Scientist: The starting design is a 75-residue minibinder against the putative catalytic core domain-containing protein of the MazG NTP pyrophosphohydrolase type, from Eubacteriales.

Target: MGMTFQEAIQLYRDIYHRFEKVEGKPWGINGAMIELTKQMGDLSKCIMLQENYYSYQGKKPENLKENIGNELADILGQLIRIADCYGIDLEEAHKAARADEDMDLKRRGV

Starting binder: SKSPEELEEEVEEALDELKELAKEKGEEDKLSGFIAAVEIELEVVKTGKEDAPEKARDALESRLEDIEEAIAALR

Predicted structure:
Amino acid sequence: MGMTFQEAIQLYRDIYHRFEKVEGKPWGINGAMIELTKQMGDLSKCIMLQENYYSYQGKKPENLKENIGNELADILGQLIRIADCYGIDLEEAHKAARADEDMDLKRRGV
Amino acid sequence: SKSPEELEEEVEEALDELKELAKEKGEEDKLSGFIAAVEIELEVVKTGKEDAPEKARDALESRLEDIEEAIAALR
């Protein structure tokens, strides 16, 4: 049985609270945004390597699919952290956004 | 170790070099997503570096390495 969206949110929330204890201070919104954009850059590099947008001399990274998955998971984590900074229920925000899109698409006949 | 401001300047200079080289080699379209990500990252770092200097330094160091690697690969 897979986890629910709320369970995934709670799993990461527990993790980042424990990191805050170890680090002694929460990141705040600015730290979270810096980490999010860093992870986007890391993902972008993985995709360039995966798509052979440049060939580095002799060194081919191993496990690029796993690395892409890790970066995607880390990005999800930062989205959760940012939502928590503003008290946003991310599952409800996701449902509302998709409901609006679904309605628009149905009006267009798809 | 270098300050976030020093690293920020180094990343900006390296990114400009990468853009010029990508244009010269006809690789602009392939690298456009990475370049855009770095440009956004720089704006976010500029806003938050005083609140989170260690995160800013880590991000800038990682990106500088990636840009230099791309430059070397294109040459």

How does it sit?

Colleague: Every structure and outcome here is predicted, not measured. The binder's second and third helices lie against a largely helical site. At one end, binder V44, V45 and K55 meet target I34. In the middle, binder R63, D66 and E69 form salt bridges with target D42 and K45. At the other end, binder K30, L31, F34, A70 and A73 cover target M48 and the loop tyrosines Y53 and Y54.

Scientist: Take A59N+A73S. Binder A59 rests on target K38, and A73 on target Y54.

Colleague: Predicted binding is reduced, and the mutant has no reliable placement. Both swaps put polar groups where a methyl made contact, which may be costly, but their effects can't be separated.

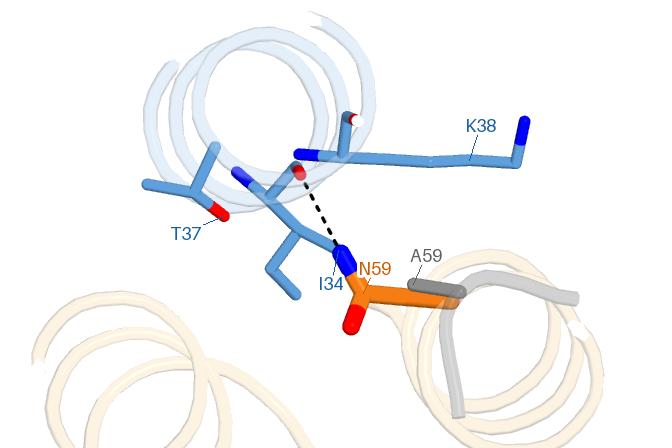
A59N beside target I34, T37 and K38, with the old side chain gray, the new one orange and target residues blue. Only one of the repeated predictions is pictured each time, with dashes for its possible hydrogen bonds; the text follows the consensus of the predictions, so the two can differ.

Scientist: What about R63N+A70E? Binder R63 hydrogen-bonds to target K38's backbone, touches G41 and pairs with D42, while binder A70 lies against target Y54.

Colleague: It is inferior by the score, with no dependable binding mode. Asparagine may not reach arginine's partners, and glutamate may suit the tyrosine's surroundings poorly.

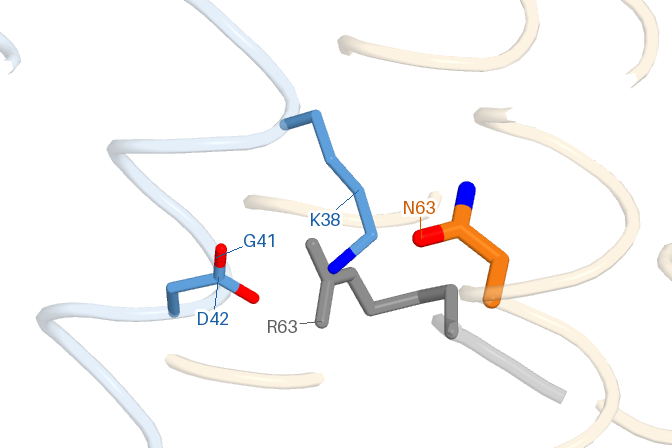
R63N with target K38, G41 and D42.

Scientist: And K55W, where the lysine lies along target W27 and I34?

Colleague: That mutant is predicted to bind more weakly, and its position is uncertain. Perhaps a flexible chain fits where a rigid double ring cannot.

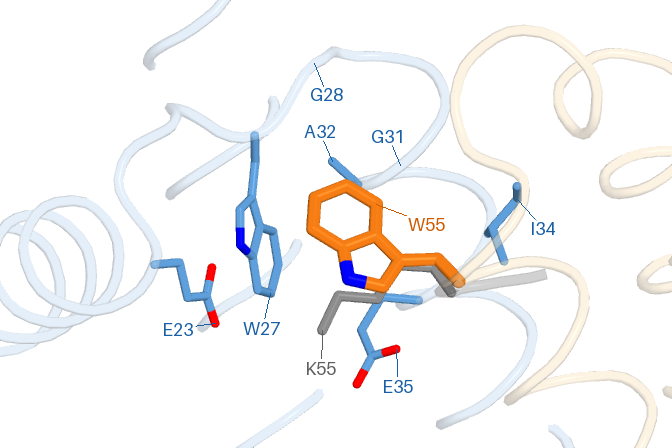
K55W near target E23, W27, I34 and E35.

Scientist: Consider G33Q+V44M. Binder G33 grazes target S44, and V44 contacts target M33, I34 and T37.

Colleague: Predicted binding is essentially unchanged, so the starting design remains the current lead. Both new residues keep the old partners, and contacts gained elsewhere come with others lost. The extra length seems to add little.

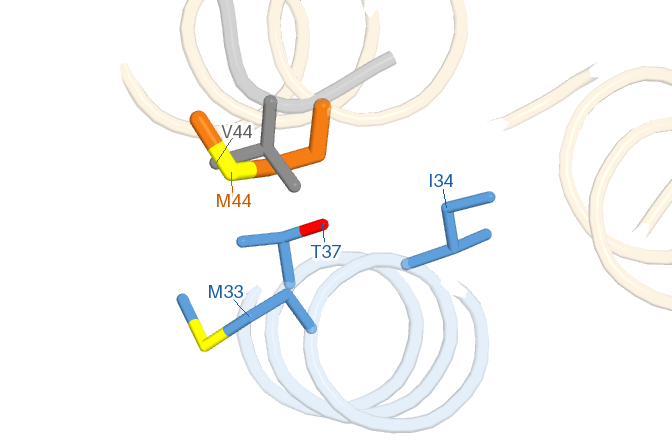
V44M against target M33, I34 and T37.

Scientist: How does E27W+V45L fare? Binder E27 only brushes target Y53, and V45 sits on target I34.

Colleague: It is inferior by the score and cannot be placed with confidence. Both side chains grow, so crowding is possible at either site.

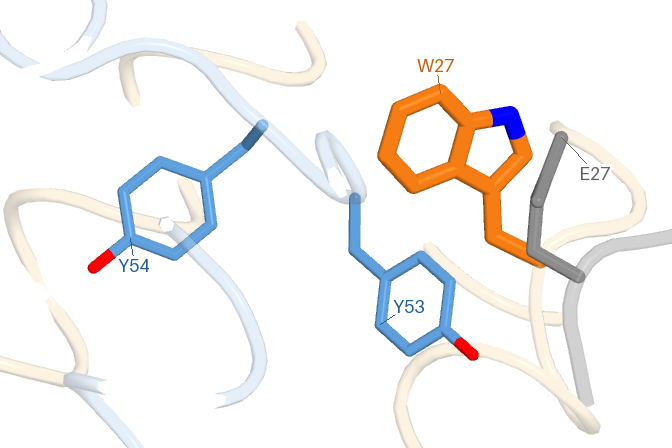
E27W near target Y53 and Y54.

Scientist: What does L31F do, given that the leucine touches target M48?

Colleague: Predicted binding is improved, making this the current lead. The phenylalanine keeps target M48 and reaches Y54, though binder K55 loses target I34. The broader ring probably covers the methionine and tyrosine surface better.

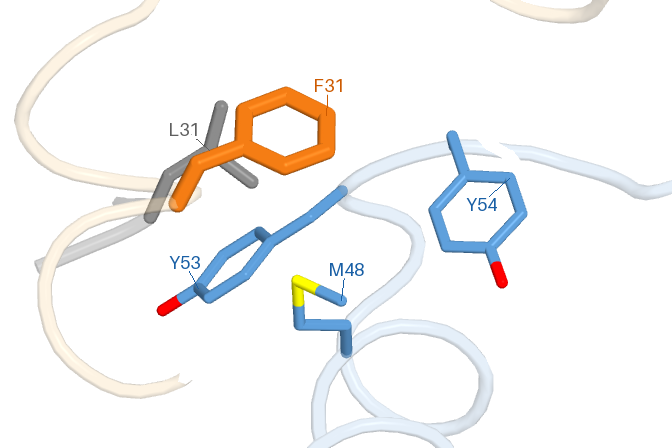
L31F with target M48, Y53 and Y54.

Scientist: Now K30E+F34I. Binder K30 leans on target Y53. In the current lead, binder F34 touches target S44, K45 and M48, and has a backbone hydrogen bond to S44.

Colleague: The mutant is predicted to bind more weakly. The glutamate still meets target Y53, but the isoleucine retains only target M48. New contacts around target T37 apparently don't compensate. Losing the ring is a plausible cause, though the charge reversal may matter too.

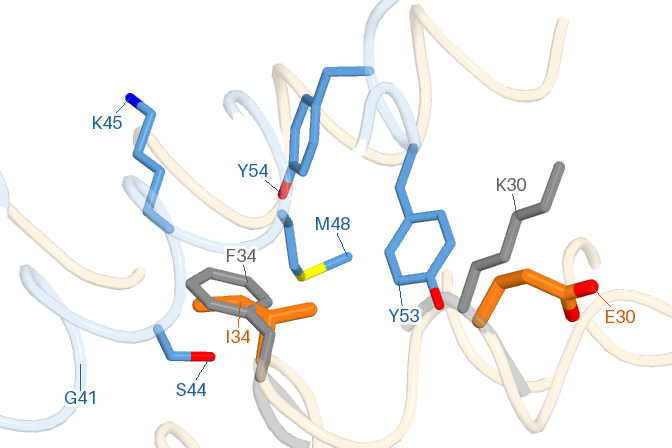
F34I and K30E near target S44, K45, M48 and Y53.

Scientist: Then V44A+A70F? Binder V44 contacts target M33, I34 and T37, while A70 now scarcely reaches target Y54.

Colleague: This one is superior by the score and becomes the current lead. Binder A44 keeps only target I34, whereas F70 spreads across target K45, M48 and Y54. Binder K55 regains target I34 but loses a salt bridge to target E23. The ring plausibly fills an empty hydrophobic space, but neither swap appears alone.

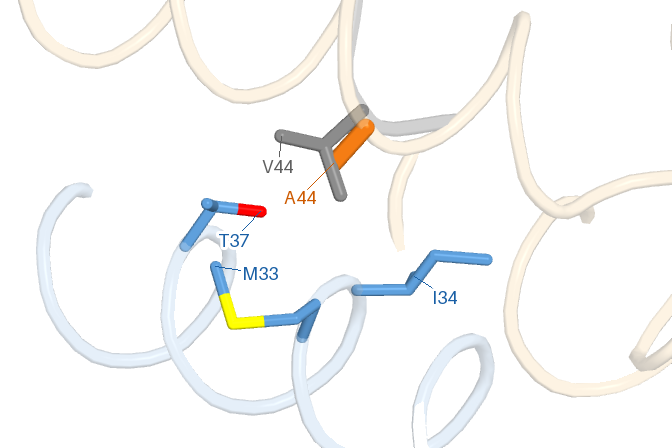
V44A beside target M33, I34 and T37.

Scientist: What of R63I+D66E+E69A? Binder R63 holds target K38, G41 and D42. Binder D66 pairs with target K45 but sits near the like-charged D42. Binder E69 also pairs with target K45, hydrogen-bonds to Y54 and touches Y56.

Colleague: Predicted binding is sharply reduced, with no trustworthy pose. Isoleucine and alanine cannot make those side-chain hydrogen bonds or salt bridges, so much of the polar network is probably lost at once.

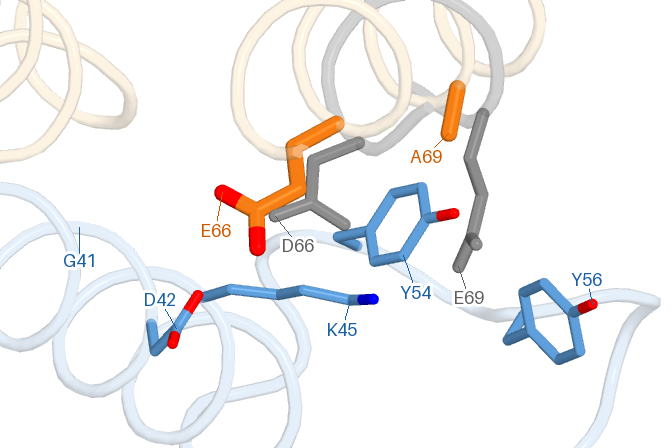
D66E and E69A with target D42, K45, Y54 and Y56.

Scientist: Suppose we take F70Y, changing the ring that lies on target K45, M48 and Y54.

Colleague: By the score, it is inferior. The tyrosine keeps target M48 and Y54 but loses K45, and binder F34 loses its backbone hydrogen bond. The added hydroxyl may shift the ring out of its best fit.

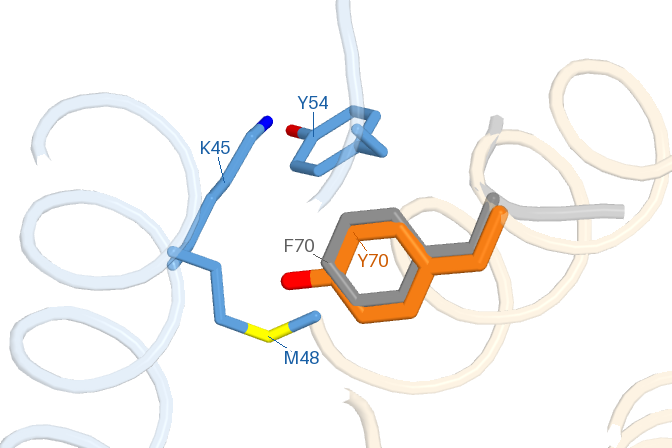
F70Y against target K45, M48 and Y54.

Scientist: And E27D+K30F? Binder E27 skims target Y53, and K30 rests against it.

Colleague: Predicted binding is reduced. The aspartate makes no lasting contact, and the phenylalanine meets the same tyrosine as before. The contacts don't explain the drop.

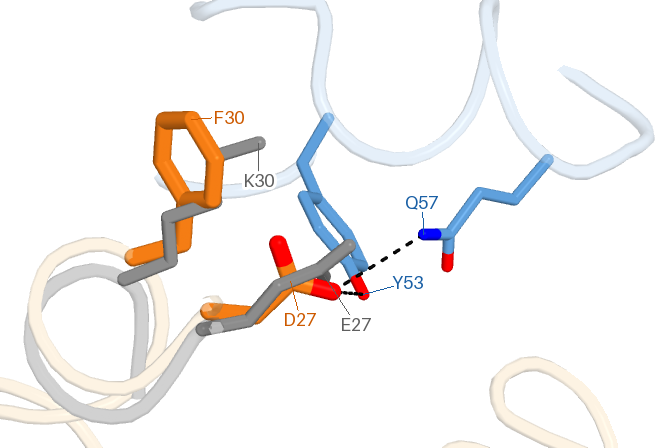
K30F and E27D near target Y53 and Q57.

Scientist: How about F34K+A56K? Binder F34 contacts target S44 and M48, and A56 is just within reach of target I34.

Colleague: It is predicted to bind far more weakly and finds no convincing position. Both swaps bring charge toward hydrophobic surface, and a lysine at binder position 34 could also repel target K45.

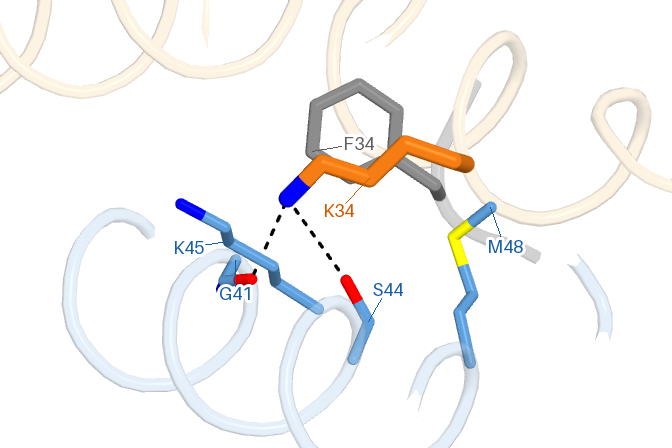
F34K with target G41, S44, K45 and M48.

Scientist: Take E27K+R63H. Binder E27 is still at the fringe of target Y53, and R63 engages target K38, G41 and D42.

Colleague: Predicted binding is improved, and this becomes the current lead. Binder K27 has no steady partner. Binder H63 keeps target G41 and the bond to K38's backbone, adds packing on K38, and trades the D42 salt bridge for a hydrogen bond. Binder F31, F34 and A37 pick up target Y54, G41 and M40, respectively. A compact ring that still hydrogen-bonds may let the helices settle closer, which neither asparagine nor isoleucine need achieve, although the lysine could contribute.

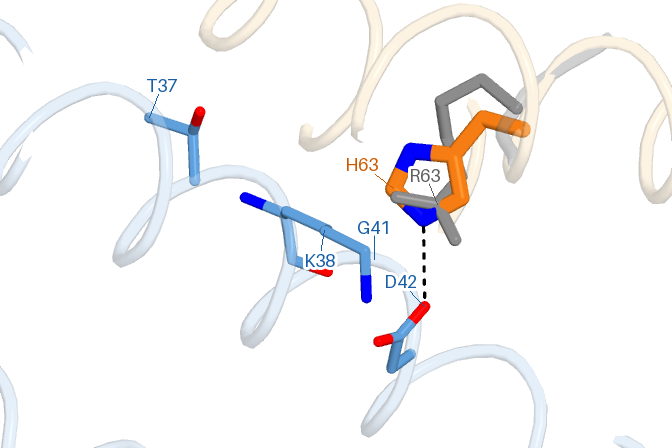
R63H among target T37, K38, G41 and D42.

Scientist: What happens with G33S+I40L+E41L? Binder G33 hardly touches target S44, I40 hardly touches target T37, and E41 lies on T37.

Colleague: The mutant is predicted to bind more tightly and takes over as the current lead. Binder S33 stays marginal, L40 settles on target T37, and L41 contacts target I34. Binder H63 adds packing on target D42, and binder D58 no longer sits close to the like-charged target E35. Binder F31 loses target Y54, and F34 loses target M48. Leucines likely suit the isoleucine and threonine patch, but no single swap can be credited.

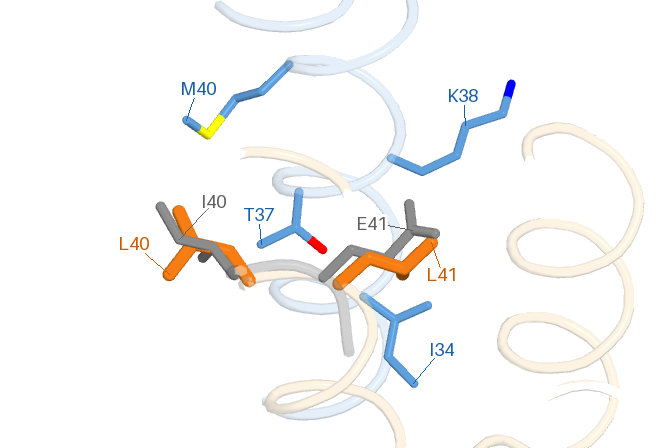
E41L and I40L near target I34, T37, K38 and M40.

Scientist: And A59G+D66E? Binder A59 touches target K38, and D66 forms a salt bridge with target K45.

Colleague: That is inferior by the score. The glycine nearly loses target K38. The glutamate gives up the salt bridge while remaining close to target D42, so it probably keeps the repulsion without the reward. Glycine may also loosen the helix.

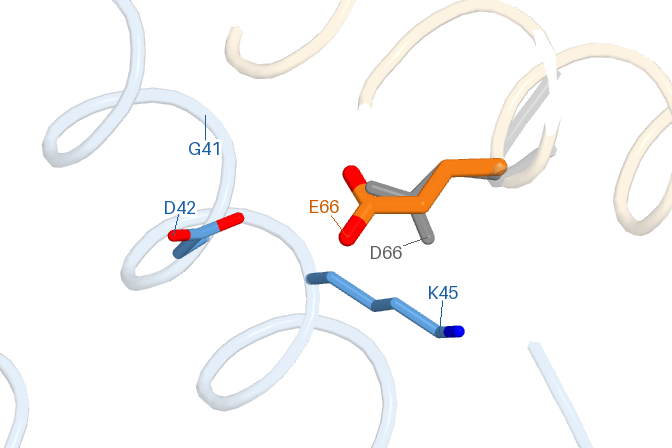
D66E with target G41, D42 and K45.

Scientist: Consider A37H+A59Y+A73F. Binder A37 touches target M40, A59 touches target K38, and A73 grazes target Y54 and S55.

Colleague: Predicted binding is greatly reduced. Yet binder H37 adds a hydrogen bond to target S44, Y59 reaches target I34 and hydrogen-bonds to E35, and F73 rests on target Y54. Binder F34 loses its backbone hydrogen bond, and L41 loses target I34. The bulky rings may wedge the surfaces apart despite their added contacts.

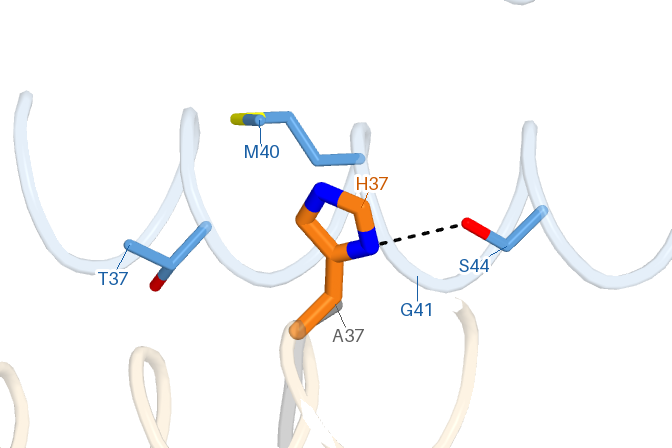
A37H near target T37, M40, G41 and S44.

Scientist: Which design comes out best overall?

Colleague: The one carrying E27K+L31F+G33S+I40L+E41L+V44A+R63H+A70F. It is far superior to the start by the score, with a confidently predicted interface.

Final binder: SKSPEELEEEVEEALDELKELAKEKGKEDKFSSFIAAVELLLEAVKTGKEDAPEKARDALESHLEDIEEFIAALR

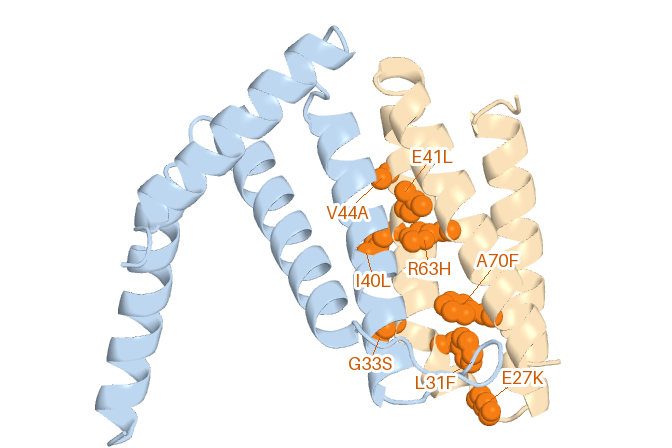
The final complex, with the target pale blue, the binder pale orange and side chains that differ from the start as orange spheres.

Scientist: So what does this target want from a binder?

Colleague: The predictions favor phenylalanines at binder positions 31, 34 and 70, covering the target from G41 and S44 to M48 and Y54. They favor aliphatic residues at binder positions 40, 41, 44 and 45 over target I34 and T37. Between those patches, they favor binder H63 hydrogen-bonding to target K38 and D42, with binder D66 and E69 pairing with target K45. At the edges, binder K30 and K55 lie on target Y53 and W27, and binder D51 hydrogen-bonds to target N30.

They disfavor tryptophan at binder position 55 and tyrosine at 70. Evidence from combined swaps is less certain, but it argues against replacing binder F34, lengthening D66, stripping out the polar network, or exchanging the alanines at 37, 59 and 73 for bulky rings.